A nanobody against a SAM-dependent methyltransferase

The residue that catches the eye at this site is a helical phenylalanine, with hydrophobic neighbours close by and charged side chains around them. It belongs to our target, a SAM-dependent methyltransferase from Ceratobasidiaceae, and the binder is a nanobody.

Target sequence: MLLKPGGRFVGEFSGHMNCLGVRLALHEVMKKHGLDSRSLDPWYFPRAEEYAKVLESEGFEVQHTSLYPRIVTLPGSLIEFLRAFVRGSALASMGDKEAEVAMQEISDICELVMKDKNGAWAIMYVRLRFVAIKPE

Starting nanobody: QVQLQESGGGLVQPGGSLRLSCAASGSFRGIEFMGWYRQAPGKQREQVATINGDGDKYYADSVKGRFTISRDNAKNTVYLQMNSLKPEDTAVYYCNAFFIGRGDLLEFSWGQGTQVTVSS

Modelled complex:
């Protein structure tokens, strides 16, 4: 017998090269502050082919996996983005004052290429999309 | 399109508490984070508290220890429990969400705001 034979599993999440410049600056700044950046980086961000193999190993028949890179304009500053996505993850072990300094350093590195002439911030946002079928 | 509806604002004495709610509705495929921002008269909007899809939370220094953000994923609703309120917390509080809409549009949506007044 089969649990939902022919059932579709469709989804999307962050994929390869998501937050590219931000992630690079994050690692450099973490190292400057004496943190083990490799162990503290929580982000998976797989390639499309890599995730297809994960789905196959779980018994799915993969219909589609692809990366969709996009430029996303932030509603405010990069440091507000870092507070939302980085402060409580990669920088969780830092005290508040040191973490704020680190996030400002990341923002300073990124400003040259991520802040436009009008003062708007943008990030590289890459989504991995997939469609798979569970035959059995 | 995502619509955000705030509720729970009002007038409260210093030291009192309020609980804000923000419900997301409409056509979307996912929400990357939700958060609370506030704007007092004559000041710039500031980020107060956020919660992302992984459950990581951020609090501004001025509210840490007094405010708690939480989320009900089944209802796509975020809450802000505000304790030990001070006159300095007086502001319009806005809910914000970063969502994945139909046709793969990634954007932020803002609520209309709810007034919180802490009288001294």
């Amino acid at each position: 017998m089969l649990l939902k034979p022919g059932g579709r599993f469709v989804g999307e999440f962050s994929g390869h090269m998501n937050c590219l410049g931000v992630r690079l600056a994050l690692h450099e700044v973490m190292k400057k502050h004496g943190l083990d950046s490799r162990s503290l980086d929580p982000w998976y961000f797989p390639r499309a082919e890599e995730y297809a193999k994960v789905l196959e190993s779980e018994g799915f028949e993969v219909q589609h996996t692809s990366l969709y890179p996009r430029i996303v304009t932030l509603p405010g500053s990069l440091i507000e983005f870092l507070r939302a996505f980085v402060r409580g993850s990669a920088l969780a072990s830092m005290g508040d004052k040191e973490a704020e300094v680190a996030m400002q350093e990341i923002s300073d590195i990124c400003e040259l290429v991520m802040k436009d002439k009008n003062g708007a911030w943008a990030i590289m946002y890459v989504r991995l999309r997939f469609v798979a079928i569970k035959p059995e | 399109q995502v619509q955000l509806q705030e509720s729970g604002g009002g007038l409260v004495q210093p030291g009192g508490s309020l609980r804000l709610s923000c419900a997301a509705s409409g056509s979307f495929r996912g929400i990357e984070f939700m958060g609370w921002y506030r704007q007092a008269p004559g000041k710039q909007r500031e980020q107060v508290a956020t919660i992302n899809g992984d459950g990581d939370k951020y609090y501004a220094d001025s509210v840490k220890g007094r405010f708690t953000i939480s989320r009900d994923n089944a209802k796509n609703t975020v809450y802000l429990q505000m304790n030990s309120l001070k006159p300095e917390d007086t502001a319009v509080y806005y809910c914000n969400a970063f969502f994945i809409g139909r046709g793969d549009l990634l954007e932020f949506s803002w609520g209309q705001g709810t007034q919180v007044t802490v009288s001294s």

All structures and outcomes here are computed rather than measured, so real binding may differ. Numbering runs sequentially along each chain and follows no antibody scheme.

That phenylalanine is the target's Phe85, and the starting binder gathers Glu32 and Phe33 of CDR1 and Asn52 of CDR2 around it. CDR3 covers the target's Val72, Leu74, Pro75 and Tyr125, while the framework reaches the target's Glu80, Arg83 and Asp96. This nanobody is our initial running best.

The first design changes asparagine 52 to proline and phenylalanine 98 to leucine. Predicted target engagement is greatly reduced relative to the running best. Asn52 ordinarily hydrogen bonds to the backbone of target Ala84 and rests against Phe85, while Phe98 in CDR3 lies on target Val72. The variant cannot be placed reliably. Proline lacks the side-chain amide and constrains the loop, and leucine offers less surface than a ring, so either could be responsible.

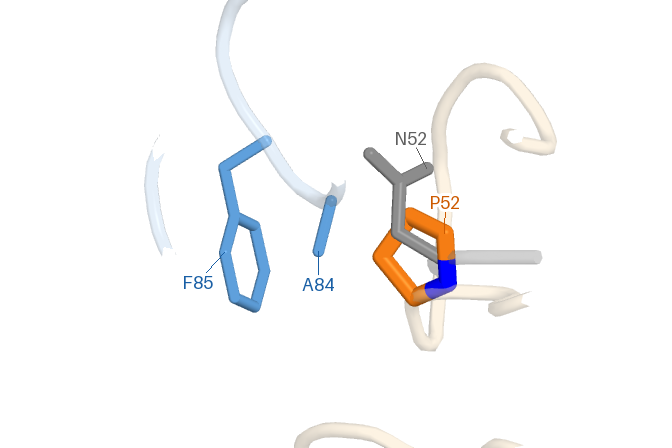
Asparagine 52 to proline beside target Ala84 and Phe85, with the old side chain gray, the new one orange and target residues blue. Only one of the repeated predictions is pictured each time, with dashes for its possible hydrogen bonds; only those that persist from model to model count as bonds in the text.

The next design alters CDR3: isoleucine 100 to arginine, glycine 103 to serine and phenylalanine 108 to methionine. With these installed, the nanobody is expected to prove an inferior binder. Beforehand, Ile100 only grazes target Glu12 and Arg127, Gly103 has no regular partner, and Phe108 covers target Leu74 and Pro75. Losing that ring is a plausible cost, but with no dependable structure for the variant, I cannot separate it from the other changes.

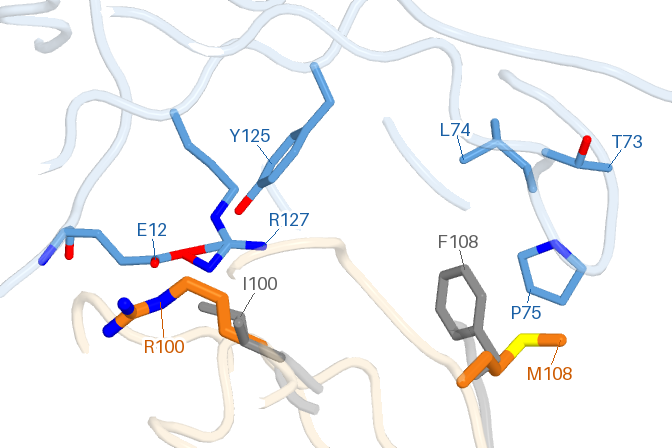
Isoleucine 100 to arginine and phenylalanine 108 to methionine, overlaid on the earlier pose near target Glu12, Leu74, Pro75 and Arg127.

With aspartate 104 to glutamate and leucine 106 to arginine, the prediction is that the binder may well hold the target much as before. It sits differently, however. Asp104 has a salt bridge to target Arg129, whereas Glu104 finds no lasting partner. Leu106 lies against target Val72 and Tyr125, whereas Arg106 hydrogen bonds to target Tyr44 and touches Val54. A similar outcome in another pose is no evidence that the original hydrophobic patch accepts arginine. We keep the starting design.

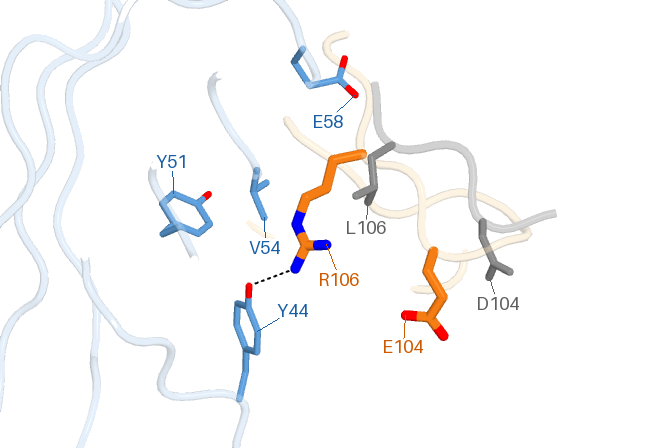
Leucine 106 to arginine and aspartate 104 to glutamate near target Tyr44 and Val54, with the old binder overlaid on the new pose.

Now take asparagine 52 to threonine, aspartate 104 to glutamate and phenylalanine 108 to tyrosine. Modelled engagement is comparable to the running best, which stays. Thr52 still meets target Phe85 but gives up the hydrogen bond to Ala84. Glu104 preserves the salt bridge to target Arg129, along with an awkward proximity to Glu12, and Tyr108 covers target Leu74 and Pro75 as phenylalanine does. These conservative changes seem to retain most of the useful chemistry.

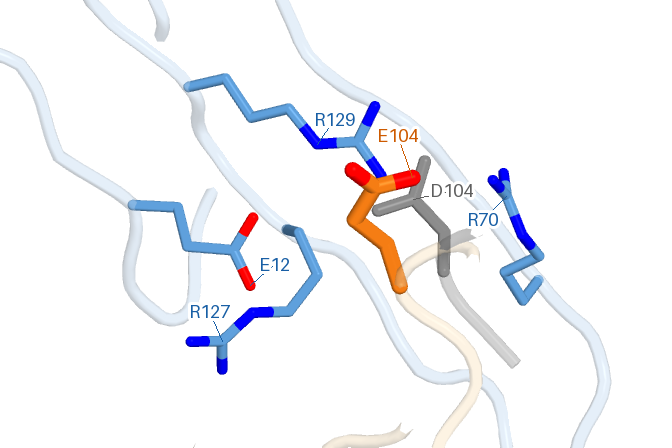
Aspartate 104 to glutamate among target Glu12, Arg70, Arg127 and Arg129.

With tyrosine 58 to phenylalanine and phenylalanine 108 to isoleucine installed, the design is predicted to be a far inferior binder. Tyr58 in CDR2 lies along target Arg83 and Arg87 and hydrogen bonds to Arg83, which a phenylalanine side chain cannot do. Isoleucine puts a branched group where a flat ring meets target Leu74 and Pro75. No convincing complex emerges, and both losses may contribute.

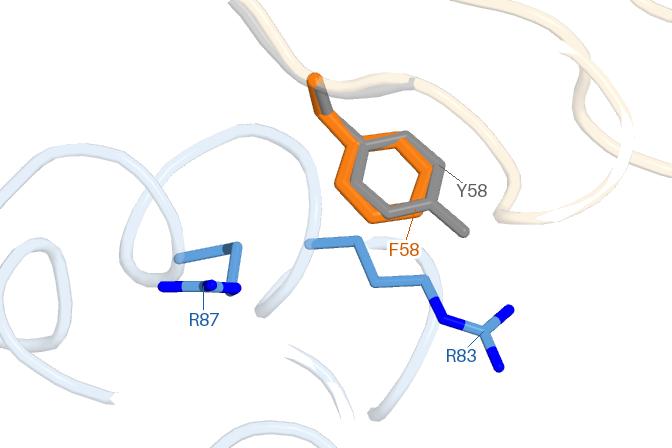
Tyrosine 58 to phenylalanine, overlaid on the earlier pose beside target Arg83 and Arg87.

With asparagine 52 to aspartate, tyrosine 58 to phenylalanine and aspartate 104 to arginine, the nanobody is expected to bind far less avidly. Its placement is uncertain, so we reason from the old contacts. Aspartate cannot donate a hydrogen bond to the backbone of target Ala84, the hydroxyl facing target Arg83 is gone again, and Arg104 would confront target Arg129 with a like charge. Both designs carrying Phe58 fare badly, though neither tests it alone.

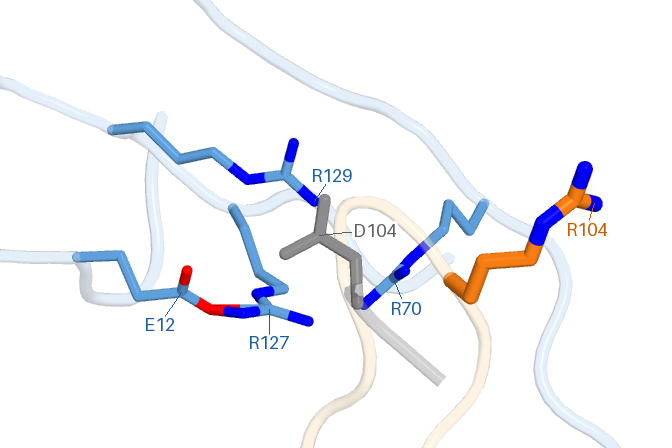
Aspartate 104 to arginine, overlaid on the earlier pose among target Glu12, Arg70, Arg127 and Arg129.

Next come glutamate 32 to phenylalanine and aspartate 54 to glycine. Computed engagement is improved, and this becomes the running best. Glu32 touches target Phe85 and hydrogen bonds to Tyr125; Phe32 trades that bond for packing against both rings. An aromatic group plausibly suits this corner better than a carboxylate, which is costly to remove from water. Position 54 in CDR2 has no persistent contact before or after, but glycine could help through loop shape or charge, so the credit belongs to the pair.

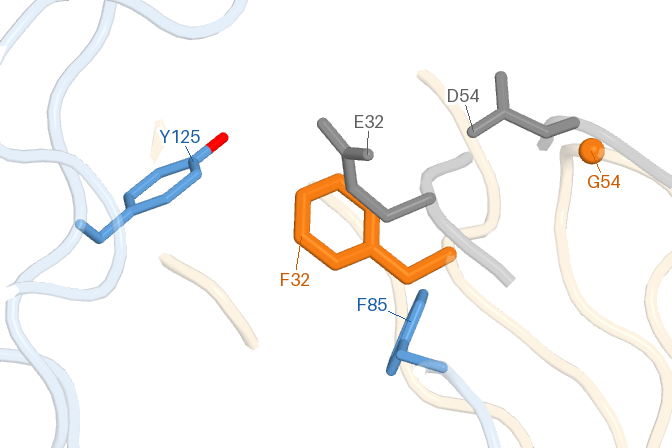
Glutamate 32 to phenylalanine and aspartate 54 to glycine, with target Phe85 and Tyr125.

With glutamate 107 to lysine and phenylalanine 108 to methionine installed on that background, the model predicts a much poorer binder. Phe108 here rests on target Pro75, while Glu107 has no stable partner, and the variant settles into no clear binding mode. Flexible methionine may cover the proline less well than a ring. The contacts do not explain what the charge reversal contributes.

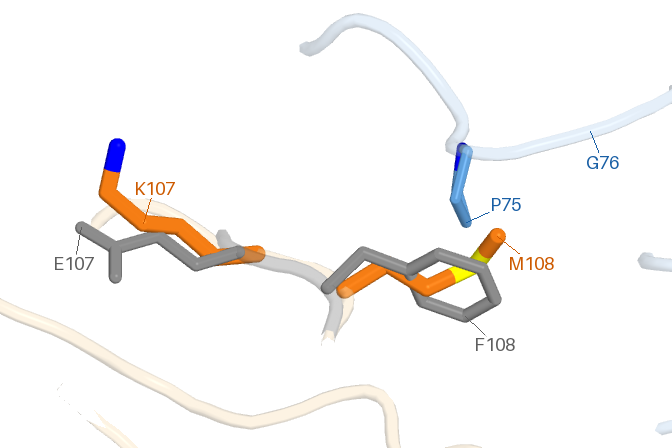
Phenylalanine 108 to methionine and glutamate 107 to lysine, overlaid on the earlier pose near target Pro75 and Gly76.

With arginine 29 to lysine, asparagine 52 to leucine and aspartate 56 to leucine, the binder is predicted to hold the target much less tightly. In the running best, Arg29 of CDR1 makes no consistent contact, Asn52 bonds to the backbone of target Ala84, and Asp56 of CDR2 sits against target Gly88. There is no trustworthy pose for the variant. Leu52 is a suspect, but the missing bond is an incomplete explanation, since the Thr52 design loses it without evident harm. Size or polarity may matter too.

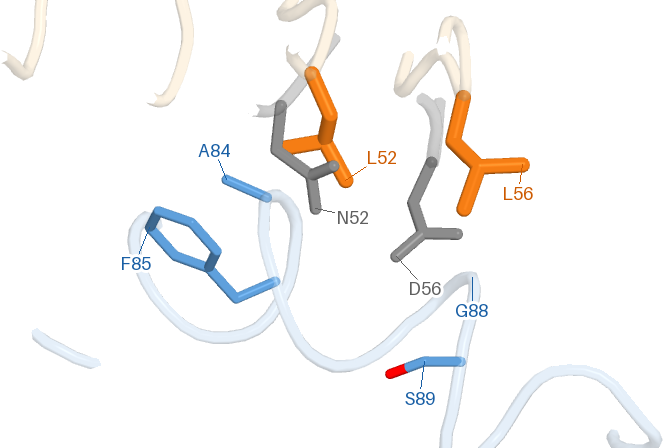
Asparagine 52 to leucine and aspartate 56 to leucine beside target Ala84, Phe85, Gly88 and Ser89.

Another design changes phenylalanine 33 to tryptophan and leucine 106 to phenylalanine. Predicted engagement is about level with the running best, and neither change is kept. Trp33 retains target Ala84 and Phe85 and also reaches Pro75 and Phe81, while Phe106 meets target Val72 and Tyr125 just as leucine does. The binder's Arg29 also comes near the like charge of target Arg129. There appears to be room for larger rings, but no net benefit.

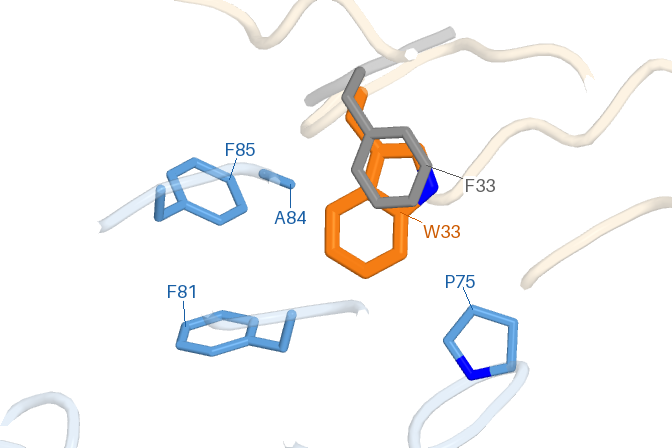
Phenylalanine 33 to tryptophan among target Pro75, Phe81, Ala84 and Phe85.

With arginine 29 to serine and aspartate 56 to glycine installed, the nanobody is expected to prove a superior binder, and both changes carry forward. Ser29, like the arginine, has no fixed partner, and Gly56 merely brushes target Gly88. The differences lie elsewhere: binder Phe33 and Phe98 pick up target Phe81, binder Thr50 meets target Ala84, and binder Asp61 escapes the like charge of target Asp96. Meanwhile Asn52 loses its bond to target Ala84, and Phe98 leaves target Pro75. I infer an indirect benefit from repacking, which cannot be assigned to either change.

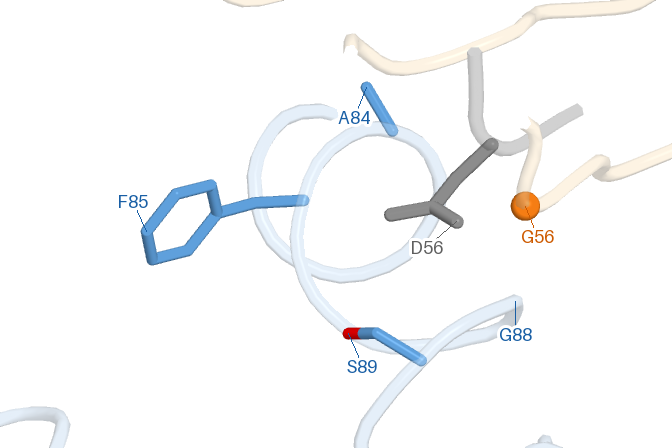
Aspartate 56 to glycine near target Ala84, Phe85, Gly88 and Ser89.

With glycine 56 to isoleucine, leucine 105 to asparagine and phenylalanine 108 to arginine, the design is predicted to bind far more avidly and becomes the running best. Arg108 gives up target Leu74 but stays on Pro75 and adds a salt bridge to Glu80; its aliphatic stem and charged tip seem well matched to a proline with an acid nearby. Ile56 settles against target Gly88, and Asn105 just reaches target Arg70, where leucine has no regular contact. The pose shifts, letting framework Tyr37 hydrogen bond to target Glu80 and returning Asn52 to target Ala84 and Phe85. The recent contacts with target Phe81 are lost, as is that of binder Thr50. Any of the three changes may contribute to the gain.

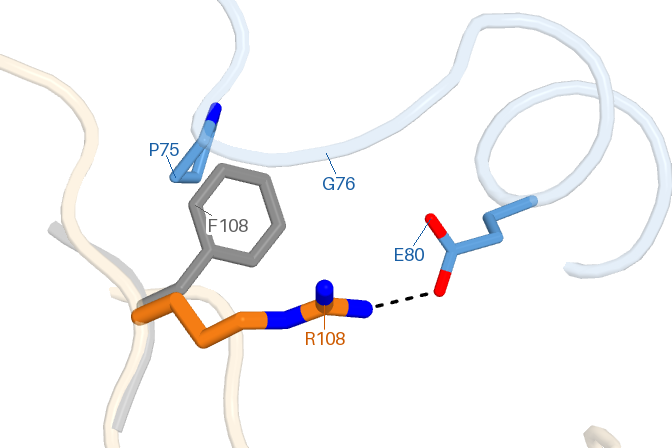
Phenylalanine 108 to arginine near target Pro75, Gly76 and Glu80, with the old binder overlaid on the new pose.

The following design changes phenylalanine 98 to tyrosine and arginine 108 to methionine. Computed engagement is reduced relative to the running best. Tyr98 extends from target Pro75 to Ala84 and Phe85, while Met108 keeps target Pro75 but cannot form the salt bridge to Glu80. As the binder shifts, its Tyr37 also leaves Glu80 and its Phe32 leaves target Tyr125. New hydrogen bonds to target Arg83 and Asp96 apparently do not compensate.

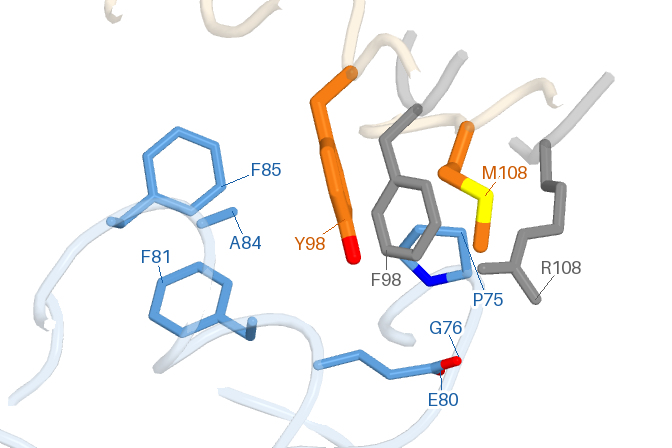
Phenylalanine 98 to tyrosine and arginine 108 to methionine beside target Pro75, Glu80, Ala84 and Phe85.

With isoleucine 56 to asparagine installed alongside phenylalanine 98 to tyrosine and arginine 108 to methionine, the prediction is again a binder inferior to the running best. Asn56 contacts target Ser89 in place of Gly88. Otherwise the pattern largely repeats: Tyr98 spreads out, the pose shifts, target Glu80 loses the binder's Arg108 and Tyr37, and Phe32 parts from target Tyr125. That points to the shared pair of changes without distinguishing between them.

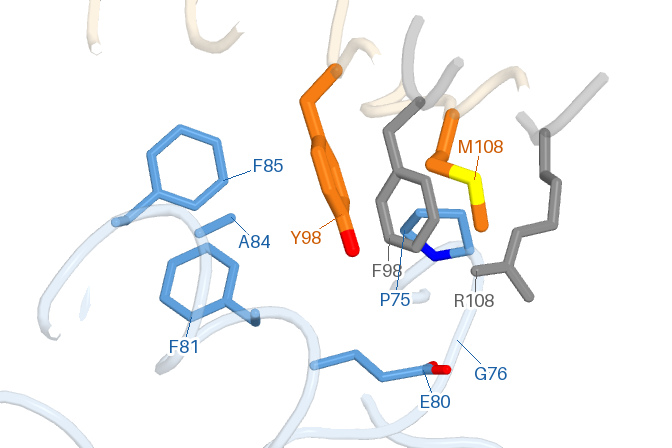
Phenylalanine 98 to tyrosine and arginine 108 to methionine in this design, with target Pro75, Glu80, Phe81 and Phe85.

With phenylalanine 98 to tyrosine, asparagine 105 to arginine and glutamate 107 to lysine, the nanobody is expected to bind much less avidly. Tyr98 again adds target Ala84 and Phe85. Arg105 skims target Val72 and Thr73 instead of Arg70, and Lys107 loses the glutamate's faint contact with target Pro75. In the shifted pose, CDR3 gains backbone hydrogen bonds to target Thr73, but binder Tyr37 loses its hold on target Glu80 and binder Gln47 no longer packs there. Since position 108 is unchanged, Tyr98 itself may be disturbing this region. Lys107 is also suspect, as both designs containing it do very poorly.

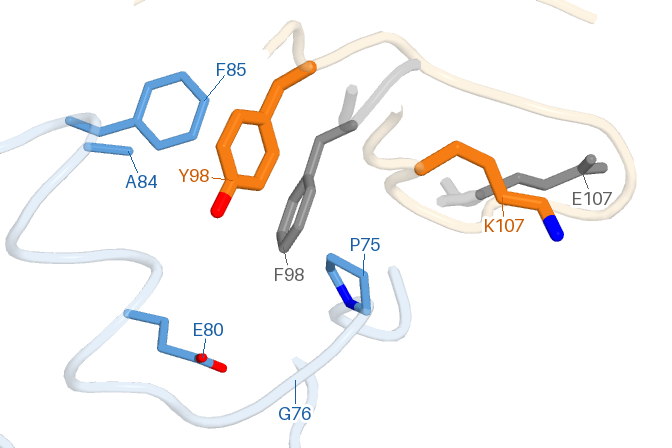
Phenylalanine 98 to tyrosine and glutamate 107 to lysine near target Pro75, Glu80, Ala84 and Phe85.

The best design overall is therefore the twelfth, which differs from the start by Ser29, Phe32, Gly54, Ile56, Asn105 and Arg108. It is predicted to bind far better than the starting nanobody, and its interface is modelled with confidence.

Final sequence: QVQLQESGGGLVQPGGSLRLSCAASGSFSGIFFMGWYRQAPGKQREQVATINGGGIKYYADSVKGRFTISRDNAKNTVYLQMNSLKPEDTAVYYCNAFFIGRGDNLERSWGQGTQVTVSS

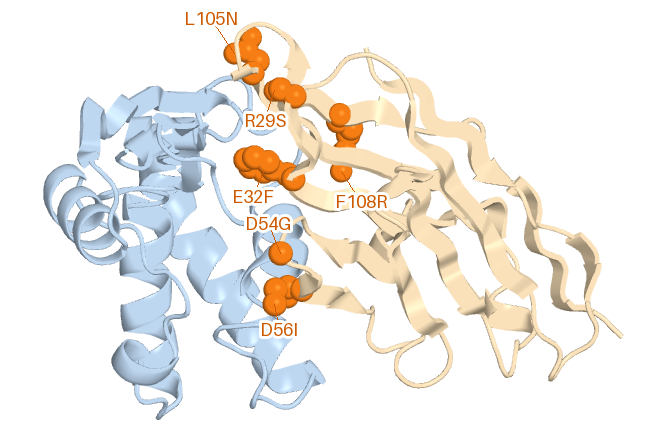
The whole final complex, with the target pale blue, the binder pale orange and side chains that differ from the start as orange spheres.

For this target, the predictions favor a hydrophobic centre with matched polar groups around it. Aromatic side chains at binder positions 32 and 33 cover target Phe85, with Phe32 also reaching target Phe81 and Tyr125. Binder Phe98 and a hydrophobic residue at 106 cover target Pro75 and Val72, and Ile56 fits against target Gly88. Target Glu80 is best served by arginine at 108, supported by framework Tyr37 and Gln47. The favored rim has a small, neutral polar residue at 52 beside target Ala84, tyrosine at 58 for target Arg83, lysine at 64 for target Asp96, and an acid at 104 for target Arg70 and Arg129.

The predictions argue against proline, aspartate or leucine at binder position 52, phenylalanine at 58, tyrosine at 98, arginine at 104, lysine at 107, and methionine or isoleucine at 108, although each is seen only alongside other changes. They also suggest that extra packing in the centre is a poor trade when it costs the polar contacts around target Glu80.